Designing a nanobody against CbpM

The target is CbpM, a chaperone modulatory protein from Pseudomonadota. The site is a helical surface mixing nonpolar and charged side chains, which a 126-residue nanobody approaches with its CDR2 and CDR3 loops. All structures and binding effects here are predictions, not measurements.

Target sequence: MKIELTEVLWIDQYQELSLADLAKLSGLSETELSELVDCDAIVPVNTNSAEWIFDAGCLVMAKTACRLRNDFELDTQGLSVALTLITQIHDLETQLHDLRAQLSGRIF

Starting binder: QVQLQESGGGLVAAGGSLRLSCAASGNTDSIGPMGWYRQAPGKERELVASISRLGSTNYADSVKGRFTISRDNAKNTVYLAMASLKPEDTAVYYCAASSRPWLVLNYLDEDEVSYWGQGTQVTVSS

The two are predicted to dock like this:
């Protein structure tokens, strides 16, 4: 039983994922993902409107949404709020890390 | 107090695969990012891969595309799947964990590591 190996068969780049790729890798449906994109909870990396393109950050957020839906039975609006809050946590963590680097004298 | 226990090292032929595991025990609620460092003979210890609690990953350029880090938070275990192994991958691999409260950030700079495993030898024969 090597489910983990199946999940890591190709891992070198998540820079140009289609909506279908994102759905397969994350566990969300294309419909769920489209709804999250429409409400800006997941933001594609391109504005070239023919097809959405997603990157590794989008995949992390989509996988997180899948876990939250499964654990808490959230609908798409609930997932959108949760992902927005996770984005805010990331921003605050980055600011805190940068501040600590300044205090310890670690400047590039 | 956190203890990290590594397993999965060994001898493998070039082109082969290994999977390292690192189980954390003790006060694991305090653990943020986890990952793997390695130290080859005569070389500085270097970060191989790190993963945040949320699953955000970072890889050294030398292993990108060949190694995959994953994390099972329910088991407090981090894994490193190593494929297409090269003799240059020969090193002692150390599990590392930070007590920084990062959920999303995967930063695991050496000075932020709070806990180290004992190391497991990976040897890739030519």
């Amino acid at each position: 039983m090597k489910i983990e190996l199946t999940e890591v068969l190709w891992i070198d780049q998540y820079q140009e994922l289609s909506l279908a790729d994102l759905a397969k890798l994350s566990g969300l449906s294309e419909t769920e993902l489209s709804e999250l994109v429409d409400c800006d909870a997941i933001v594609p990396v391109n504005t070239n409107s023919a097809e959405w393109i997603f990157d590794a950050g989008c995949l992390v957020m989509a996988k997180t949404a899948c876990r939250l839906r499964n654990d808490f039975e959230l609908d798409t609006q609930g997932l959108s709020v949760a992902l927005t809050l996770i984005t805010q946590i990331h921003d605050l963590e980055t600011q805190l890390h940068d501040l600590r680097a300044q205090l310890s004298g670690r400047i590039f | 107090q956190v203890q990290l226990q590594e397993s999965g090292g060994g001898l493998v032929a070039a082109g082969g695969s290994l999977r390292l595991s690192c189980a954390a025990s003790g006060n694991t609620d305090s653990i943020g990012p986890m990952g793997w460092y390695r130290q080859a003979p005569g070389k500085e210890r270097e970060l191989v891969a790190s993963i945040s609690r949320l699953g955000s990953t970072n890889y050294a350029d030398s292993v990108k595309g060949r190694f995959t880090i994953s994390r099972d938070n329910a088991k407090n275990t981090v894994y490193l799947a190593m494929a297409s192994l090269k003799p240059e991958d020969t090193a002692v691999y150390y599990c590392a964990a930070s007590s920084r409260p990062w959920l999303v950030l995967n930063y695991l700079d050496e000075d932020e590591v709070s806990y180290w495993g004992q190391g497991t030898q990976v040897t890739v024969s030519s």

Numbering is sequential along each chain, not an antibody scheme. Mutations are in the binder, and the residues they touch are the target's. Each mutant is made from, and compared with, the best design so far.

1. Q: Val104 in CDR3 rests on target His90, and its backbone hydrogen-bonds to Glu93. After V104T, is the binder predicted to attach better?
A: Yes, and the mutation is kept. In a shifted pose, threonine retains those contacts and adds hydrogen bonds to His90 and Glu93. Its hydroxyl probably suits these polar neighbours.

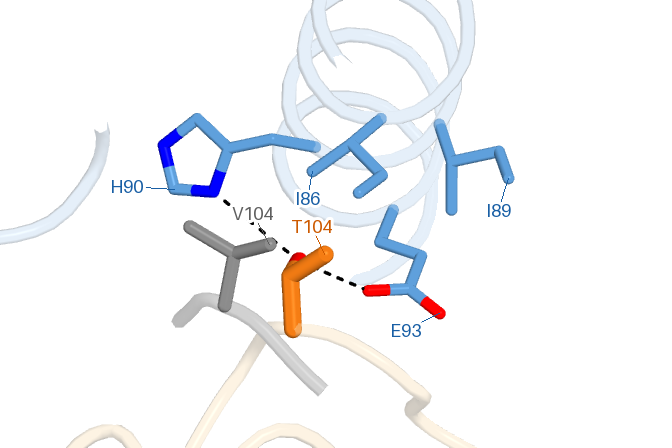
V104T near target Ile86, Ile89, His90 and Glu93, with the old side chain gray, the new one orange and target residues blue. Throughout, dashed lines are the polar contacts of just the one model drawn; only those that persist from model to model count as bonds in the text.

2. Q: Tyr59 in CDR2 has no lasting target contact. Does Y59I tend to improve or spoil predicted binding?
A: It improves it and is kept. The pose shifts, but isoleucine makes no lasting contact either, so contacts do not explain the gain.

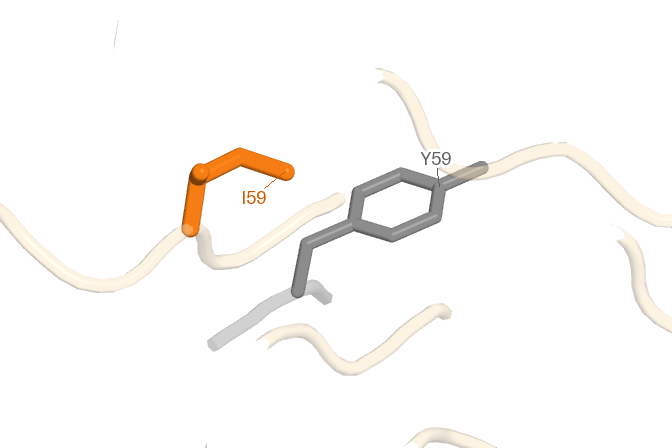
Y59I, with no target residue near enough to draw.

3. Q: Binder Arg100 in CDR3 lies near the like-charged target Arg100. Does R100H cost any predicted binding?
A: Yes, a great deal. No reliable pose emerges, so the cause is unclear. Removing the charge is evidently not enough.

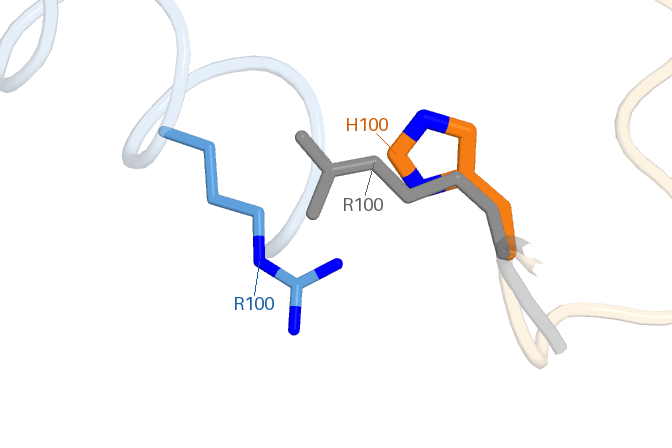
R100H overlaid on the earlier pose, near target Arg100.

4. Q: Binder Arg100 faces target Arg100, Trp102 covers Glu93, Leu96 and His97, Thr104 bonds to His90 and Glu93, and Tyr107 touches His97. Which way do R100E, W102L, T104V and Y107E together move predicted binding?
A: Sharply downward, leaving no dependable pose. No single mutation can be blamed.

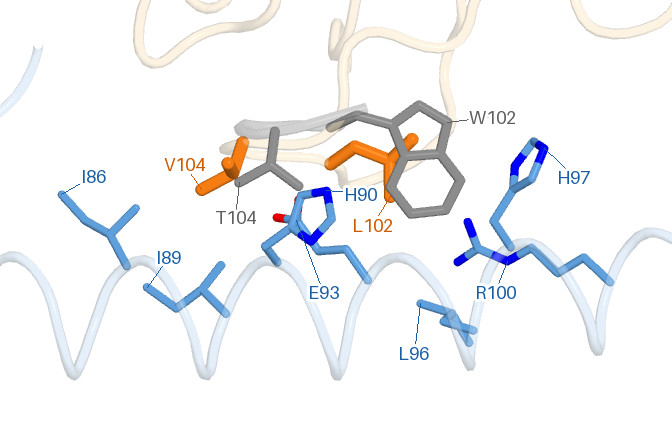
T104V and W102L near target His90, Glu93, Leu96 and His97.

5. Q: Tyr107 in CDR3 lies against target His97. Would Y107F be a step backward?
A: Yes, predicted binding worsens. Phenylalanine still touches His97, and the contacts do not show why losing the hydroxyl matters.

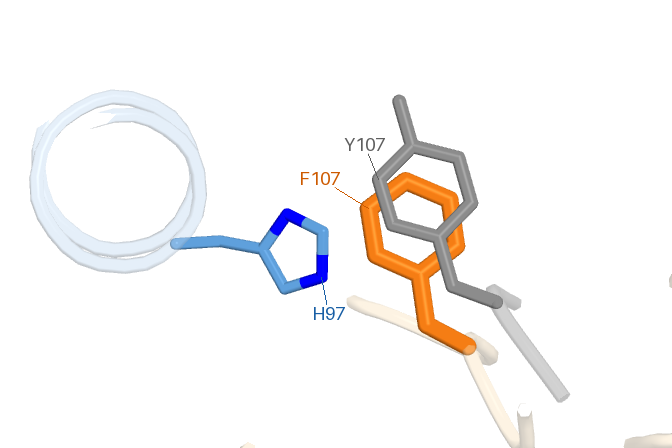
Y107F beside target His97.

6. Q: Does Y107N, replacing the same ring against target His97, help the modelled binder attach?
A: No, it attaches far less well. Asparagine reaches His97, but the pose shifts and binder Leu54 leaves target Thr64. A small polar amide may pack poorly here.

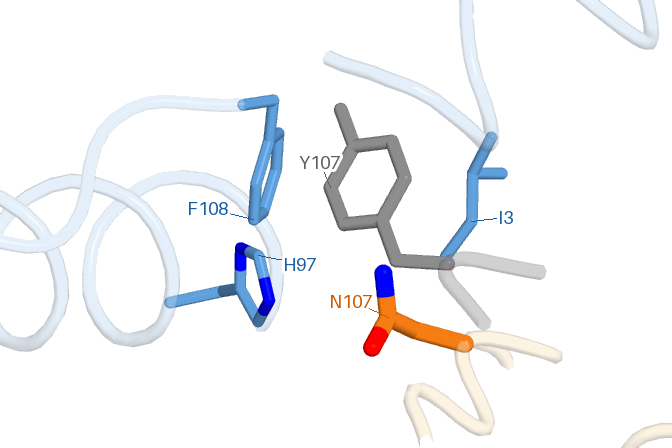
Y107N with target Ile3, His97 and Phe108.

7. Q: In CDR2, Ser56 grazes target Val60 and Thr57 has no stable contact. In CDR3, Arg100 faces target Arg100 and Trp102 covers Glu93, Leu96 and His97. Do S56F, T57P, R100I and W102Y improve or spoil predicted binding?
A: They improve it, and all are kept. Phe56 packs against Gly57, Val60 and Met61, Pro57 brushes Ala56 and Val60, Ile100 rests on target Arg100, and Tyr102 keeps tryptophan's partners. As the pose shifts, binder Leu54 trades Thr64 for Ile86 and binder Glu112 hydrogen-bonds to His97. Added nonpolar packing and less repulsion may both help, though no mutation is isolated.

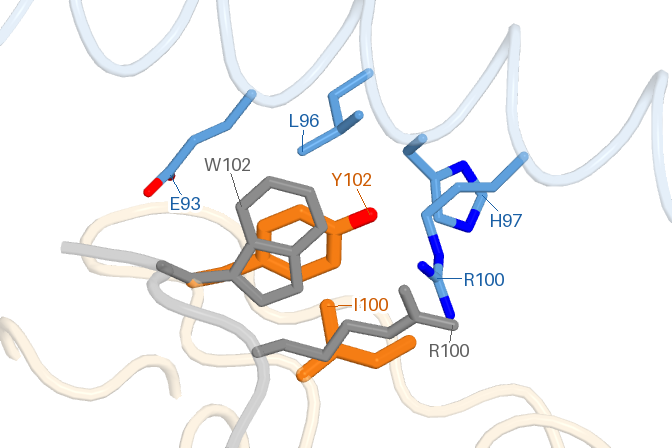
W102Y and R100I near target Glu93, Leu96, His97 and Arg100.

8. Q: Leu103 in CDR3 touches target Ile89, and its backbone bonds to Glu93. Does L103A cost predicted binding?
A: Yes, heavily. The backbone bond survives, but alanine appears too short for the hydrophobic contact with Ile89.

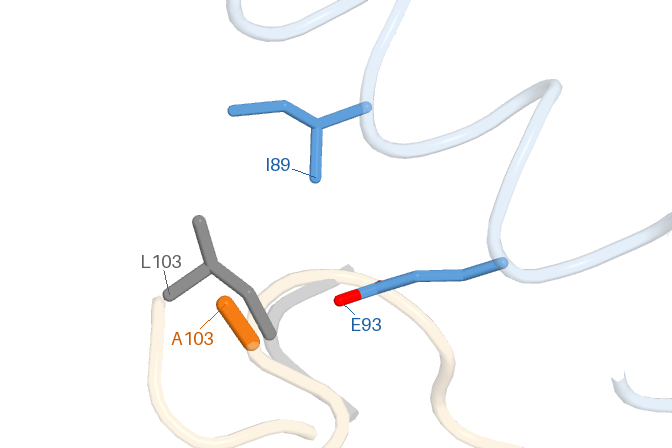
L103A near target Ile89 and Glu93.

9. Q: Leu105 in CDR3 lies against target Glu93, Thr94 and His97, with a backbone bond to Glu93. Which way does L105Y move predicted binding?
A: Downward. The pose shifts, the Thr94 contact goes, and binder Glu112 loses its bond to His97. The ring may be too bulky.

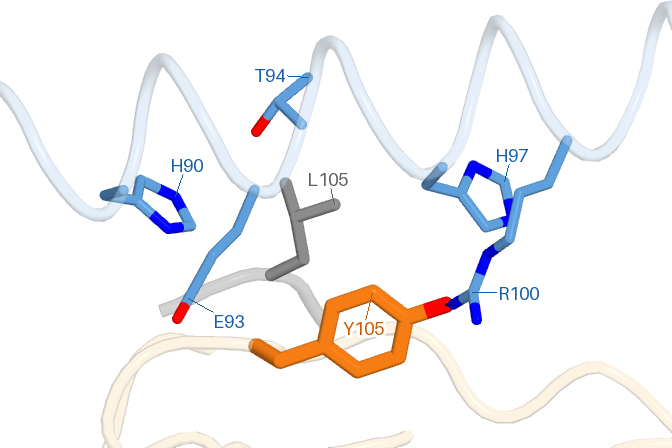
L105Y near target Glu93, Thr94 and His97.

10. Q: Phe56 covers target Gly57, Val60 and Met61. Would F56Q be a step backward?
A: Yes, predicted binding is much worse. Glutamine holds only Val60, and binder Leu105 leaves His97 as the pose shifts. This nonpolar patch seems to prefer a broad hydrophobic partner.

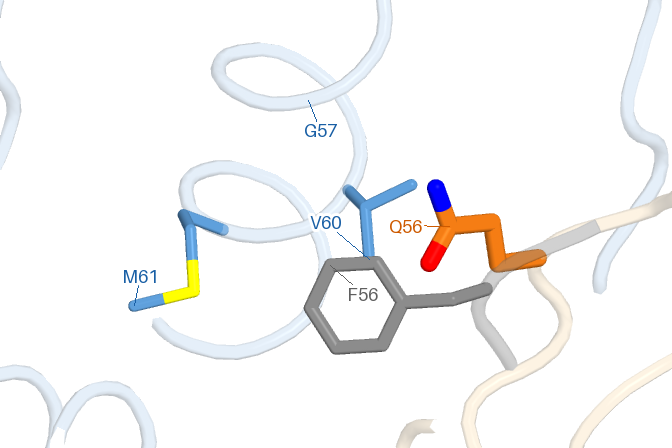
F56Q near target Gly57, Val60 and Met61.

11. Q: Thr104 hydrogen-bonds to target His90 and Glu93. After T104V, is attachment predicted to be better?
A: No, it is weaker. Valine touches Ile86, Ile89 and His90 but keeps only the backbone bond to Glu93, and binder Leu103 loses Ile89. As in mutant 1, the hydroxyl seems worth more than a methyl group.

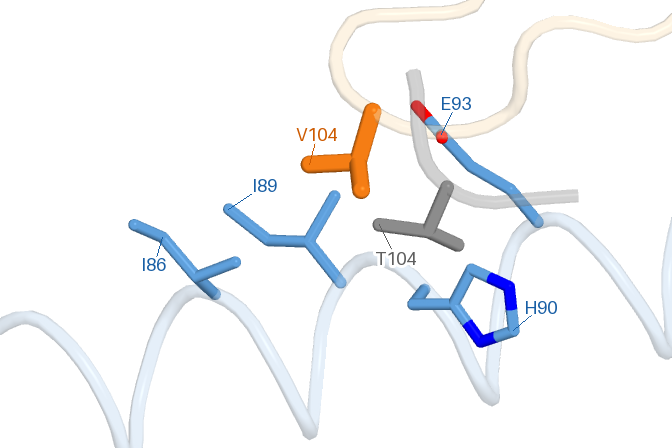
T104V near target Ile86, Ile89, His90 and Glu93.

12. Q: Tyr102 covers target Glu93, Leu96 and His97, while Leu105 touches Glu93, Thr94 and His97. Do Y102K and L105S improve or spoil predicted binding?
A: They spoil it badly. Both keep only Glu93, and lysine brings positive charge near target Arg100. In the shifted pose, binder Ile100 leaves that arginine, while binder Glu112 swaps its His97 bond for a salt bridge to it. Lost packing and repulsion probably outweigh the bridge.

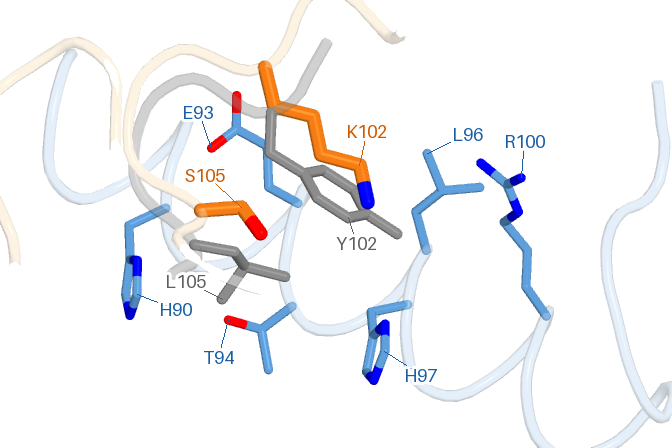
Y102K and L105S near target Glu93, Thr94, Leu96, His97 and Arg100.

13. Q: Phe56 covers the target's Val60 patch, Tyr102 spans Glu93, Leu96 and His97, Leu103 touches Ile89, and Tyr107 meets His97. Do F56D, Y102W, L103E and Y107I cost predicted binding?
A: Yes, severely, and no credible pose remains. Placing acids against nonpolar surfaces is a plausible cause, but the effects cannot be separated.

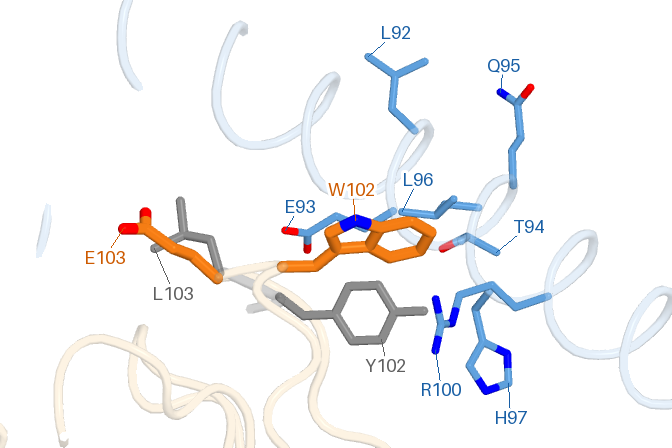
Y102W and L103E overlaid on the earlier pose, near target Glu93, Leu96 and His97.

14. Q: Leu103 rests on target Ile89. Which way does L103I move predicted binding?
A: Downward. The pose shifts, and isoleucine keeps the backbone bond to Glu93 but misses Ile89. With size unchanged, shape probably matters.

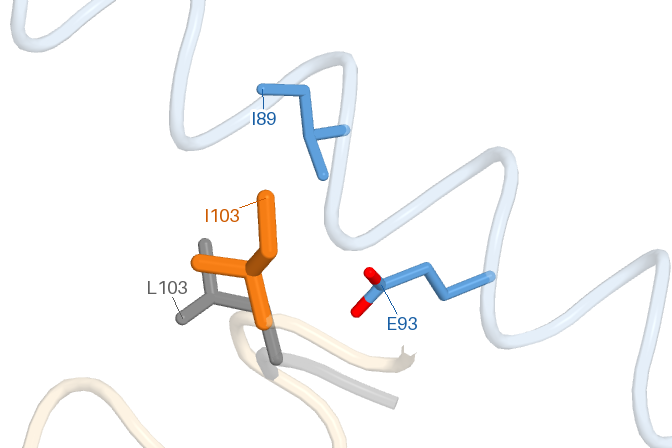
L103I near target Ile89 and Glu93.

15. Q: Tyr102 spans target Glu93, Leu96 and His97. Would Y102L be a step backward?
A: Yes, predicted binding worsens. Leucine touches only Glu93, suggesting that a ring is needed to cover this surface.

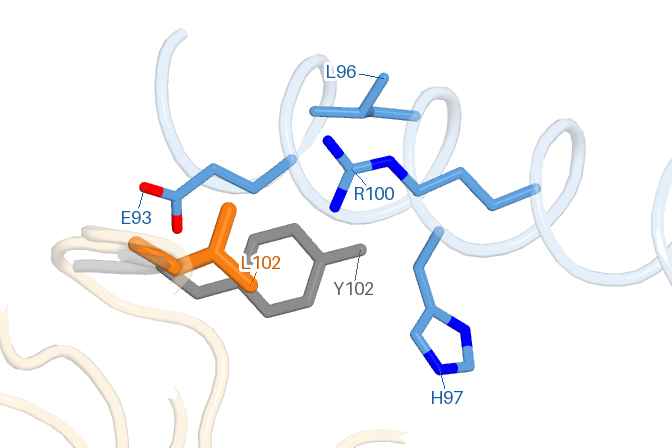
Y102L near target Glu93, Leu96 and His97.

16. Q: Pro57 brushes target Ala56 and Val60, and Tyr102 spans Glu93, Leu96 and His97. After P57K and Y102F, does the modelled binder attach better?
A: No, far less well. Phenylalanine keeps tyrosine's partners, but the binder adopts a different pose, with Lys57 forming salt bridges to Glu4 and Glu7. Lysine may pull it out of place, though the missing hydroxyl could also matter.

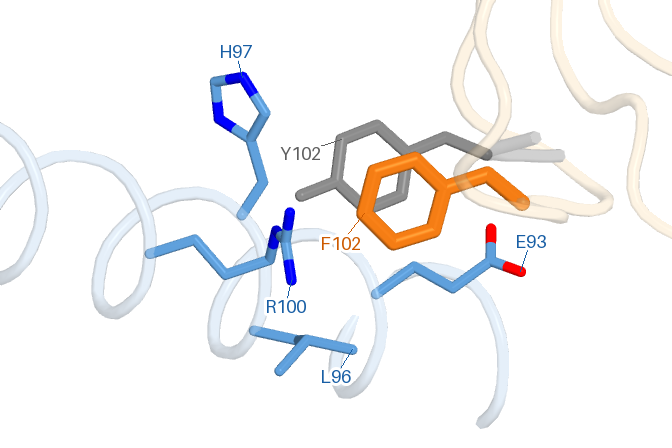
Y102F near target Glu93, Leu96 and His97.

17. Q: In CDR3, Tyr107 touches target His97 and Glu110 has no lasting contact. Do Y107V and E110P improve or spoil predicted binding?
A: They improve it, and both are kept. The pose shifts, valine still meets His97, and proline stays clear of the target. Proline might stiffen the loop, but contacts do not explain the gain, and neither mutation is tested alone.

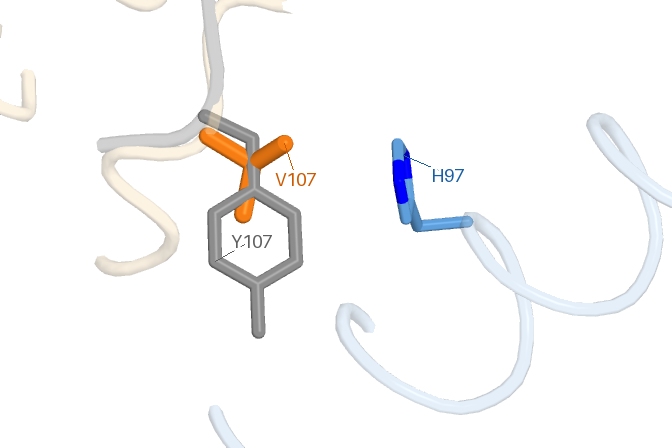
Y107V beside target His97.

18. Q: Leu105 still touches target Glu93, Thr94 and His97. Does L105Y cost predicted binding in this new setting?
A: Yes. Tyrosine packs against Thr94 and His97 and hydrogen-bonds to the latter, but the pose shifts and binder Val107 and Glu112 both lose His97. As in mutant 9, the ring may crowd its neighbours.

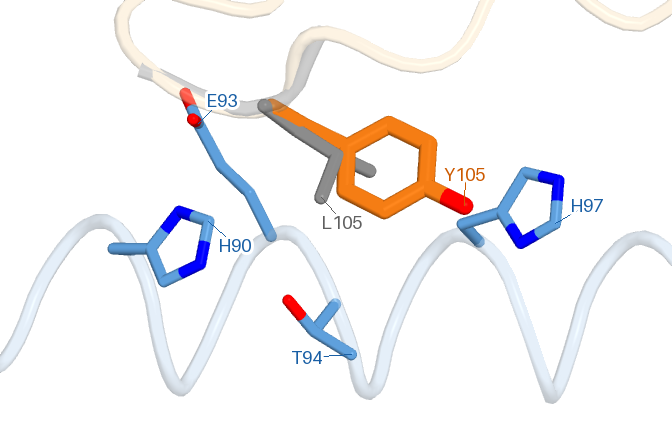
L105Y near target Glu93, Thr94 and His97.

19. Q: Leu54 in CDR2 rests on target Ile86. Which way does L54G move predicted binding?
A: Steeply downward. Glycine makes no lasting contact, and in the shifted pose binder Phe56 loses Gly57, Pro57 loses Ala56 and Leu105 loses Thr94. Leucine probably anchors the loop.

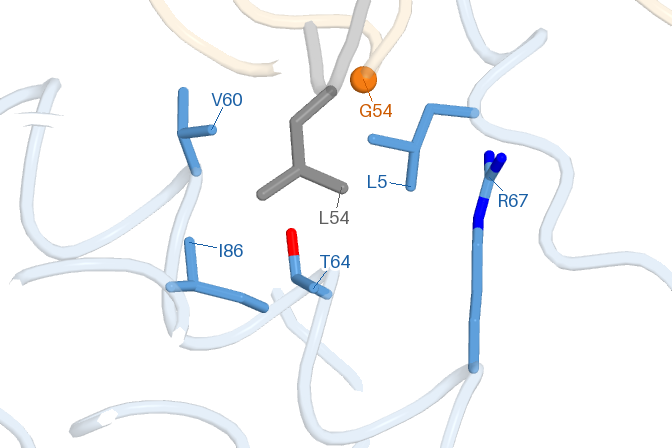
L54G near target Val60, Thr64 and Ile86.

Mutant 17 is the best overall, carrying V104T, Y59I, S56F, T57P, R100I, W102Y, Y107V and E110P. It is predicted to bind far better than the starting design, with a confidently modelled interface.

Final binder: QVQLQESGGGLVAAGGSLRLSCAASGNTDSIGPMGWYRQAPGKERELVASISRLGFPNIADSVKGRFTISRDNAKNTVYLAMASLKPEDTAVYYCAASSIPYLTLNVLDPDEVSYWGQGTQVTVSS

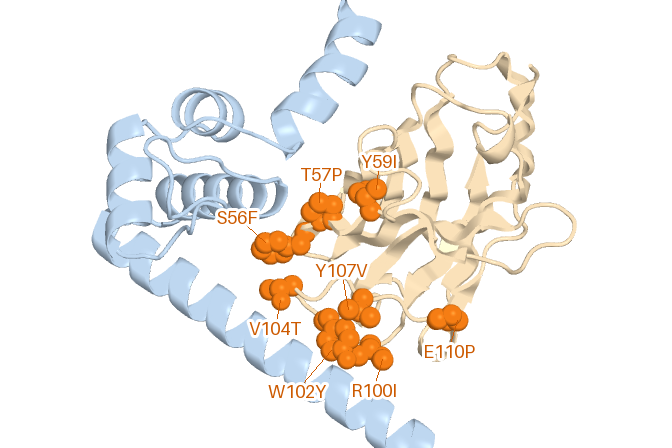
The final complex, with the target pale blue, the binder pale orange and side chains that differ from the start as orange spheres.

The predictions favor a binder that grips the target helix around Glu93 with CDR3 and covers nearby nonpolar surface with CDR2. The backbone of binder residues 103 to 105 hydrogen-bonds to target Glu93. Favored side chains are leucine at 103 against Ile89, threonine at 104 bonding to His90 and Glu93, leucine at 105 against Thr94 and His97, and an aromatic ring at 102 across Glu93, Leu96 and His97. In CDR2, they are leucine at 54 on Ile86 and phenylalanine at 56 over Gly57, Val60 and Met61.

Binder Pro57, Ile100, Val107 and Pro110 have support only in combination. In the final model, binder Asp109 and Glu112 also hydrogen-bond to target His97, and framework Thr68 touches target Ile11.

The predictions argue against shrinking the hydrophobic anchors or making them polar, swapping leucine for isoleucine at 103, removing the hydroxyl at 104, and placing tyrosine at 105, histidine at 100, or asparagine or phenylalanine at 107. Every mutant that introduces a charged side chain fares much worse in the models, although each also carries other mutations.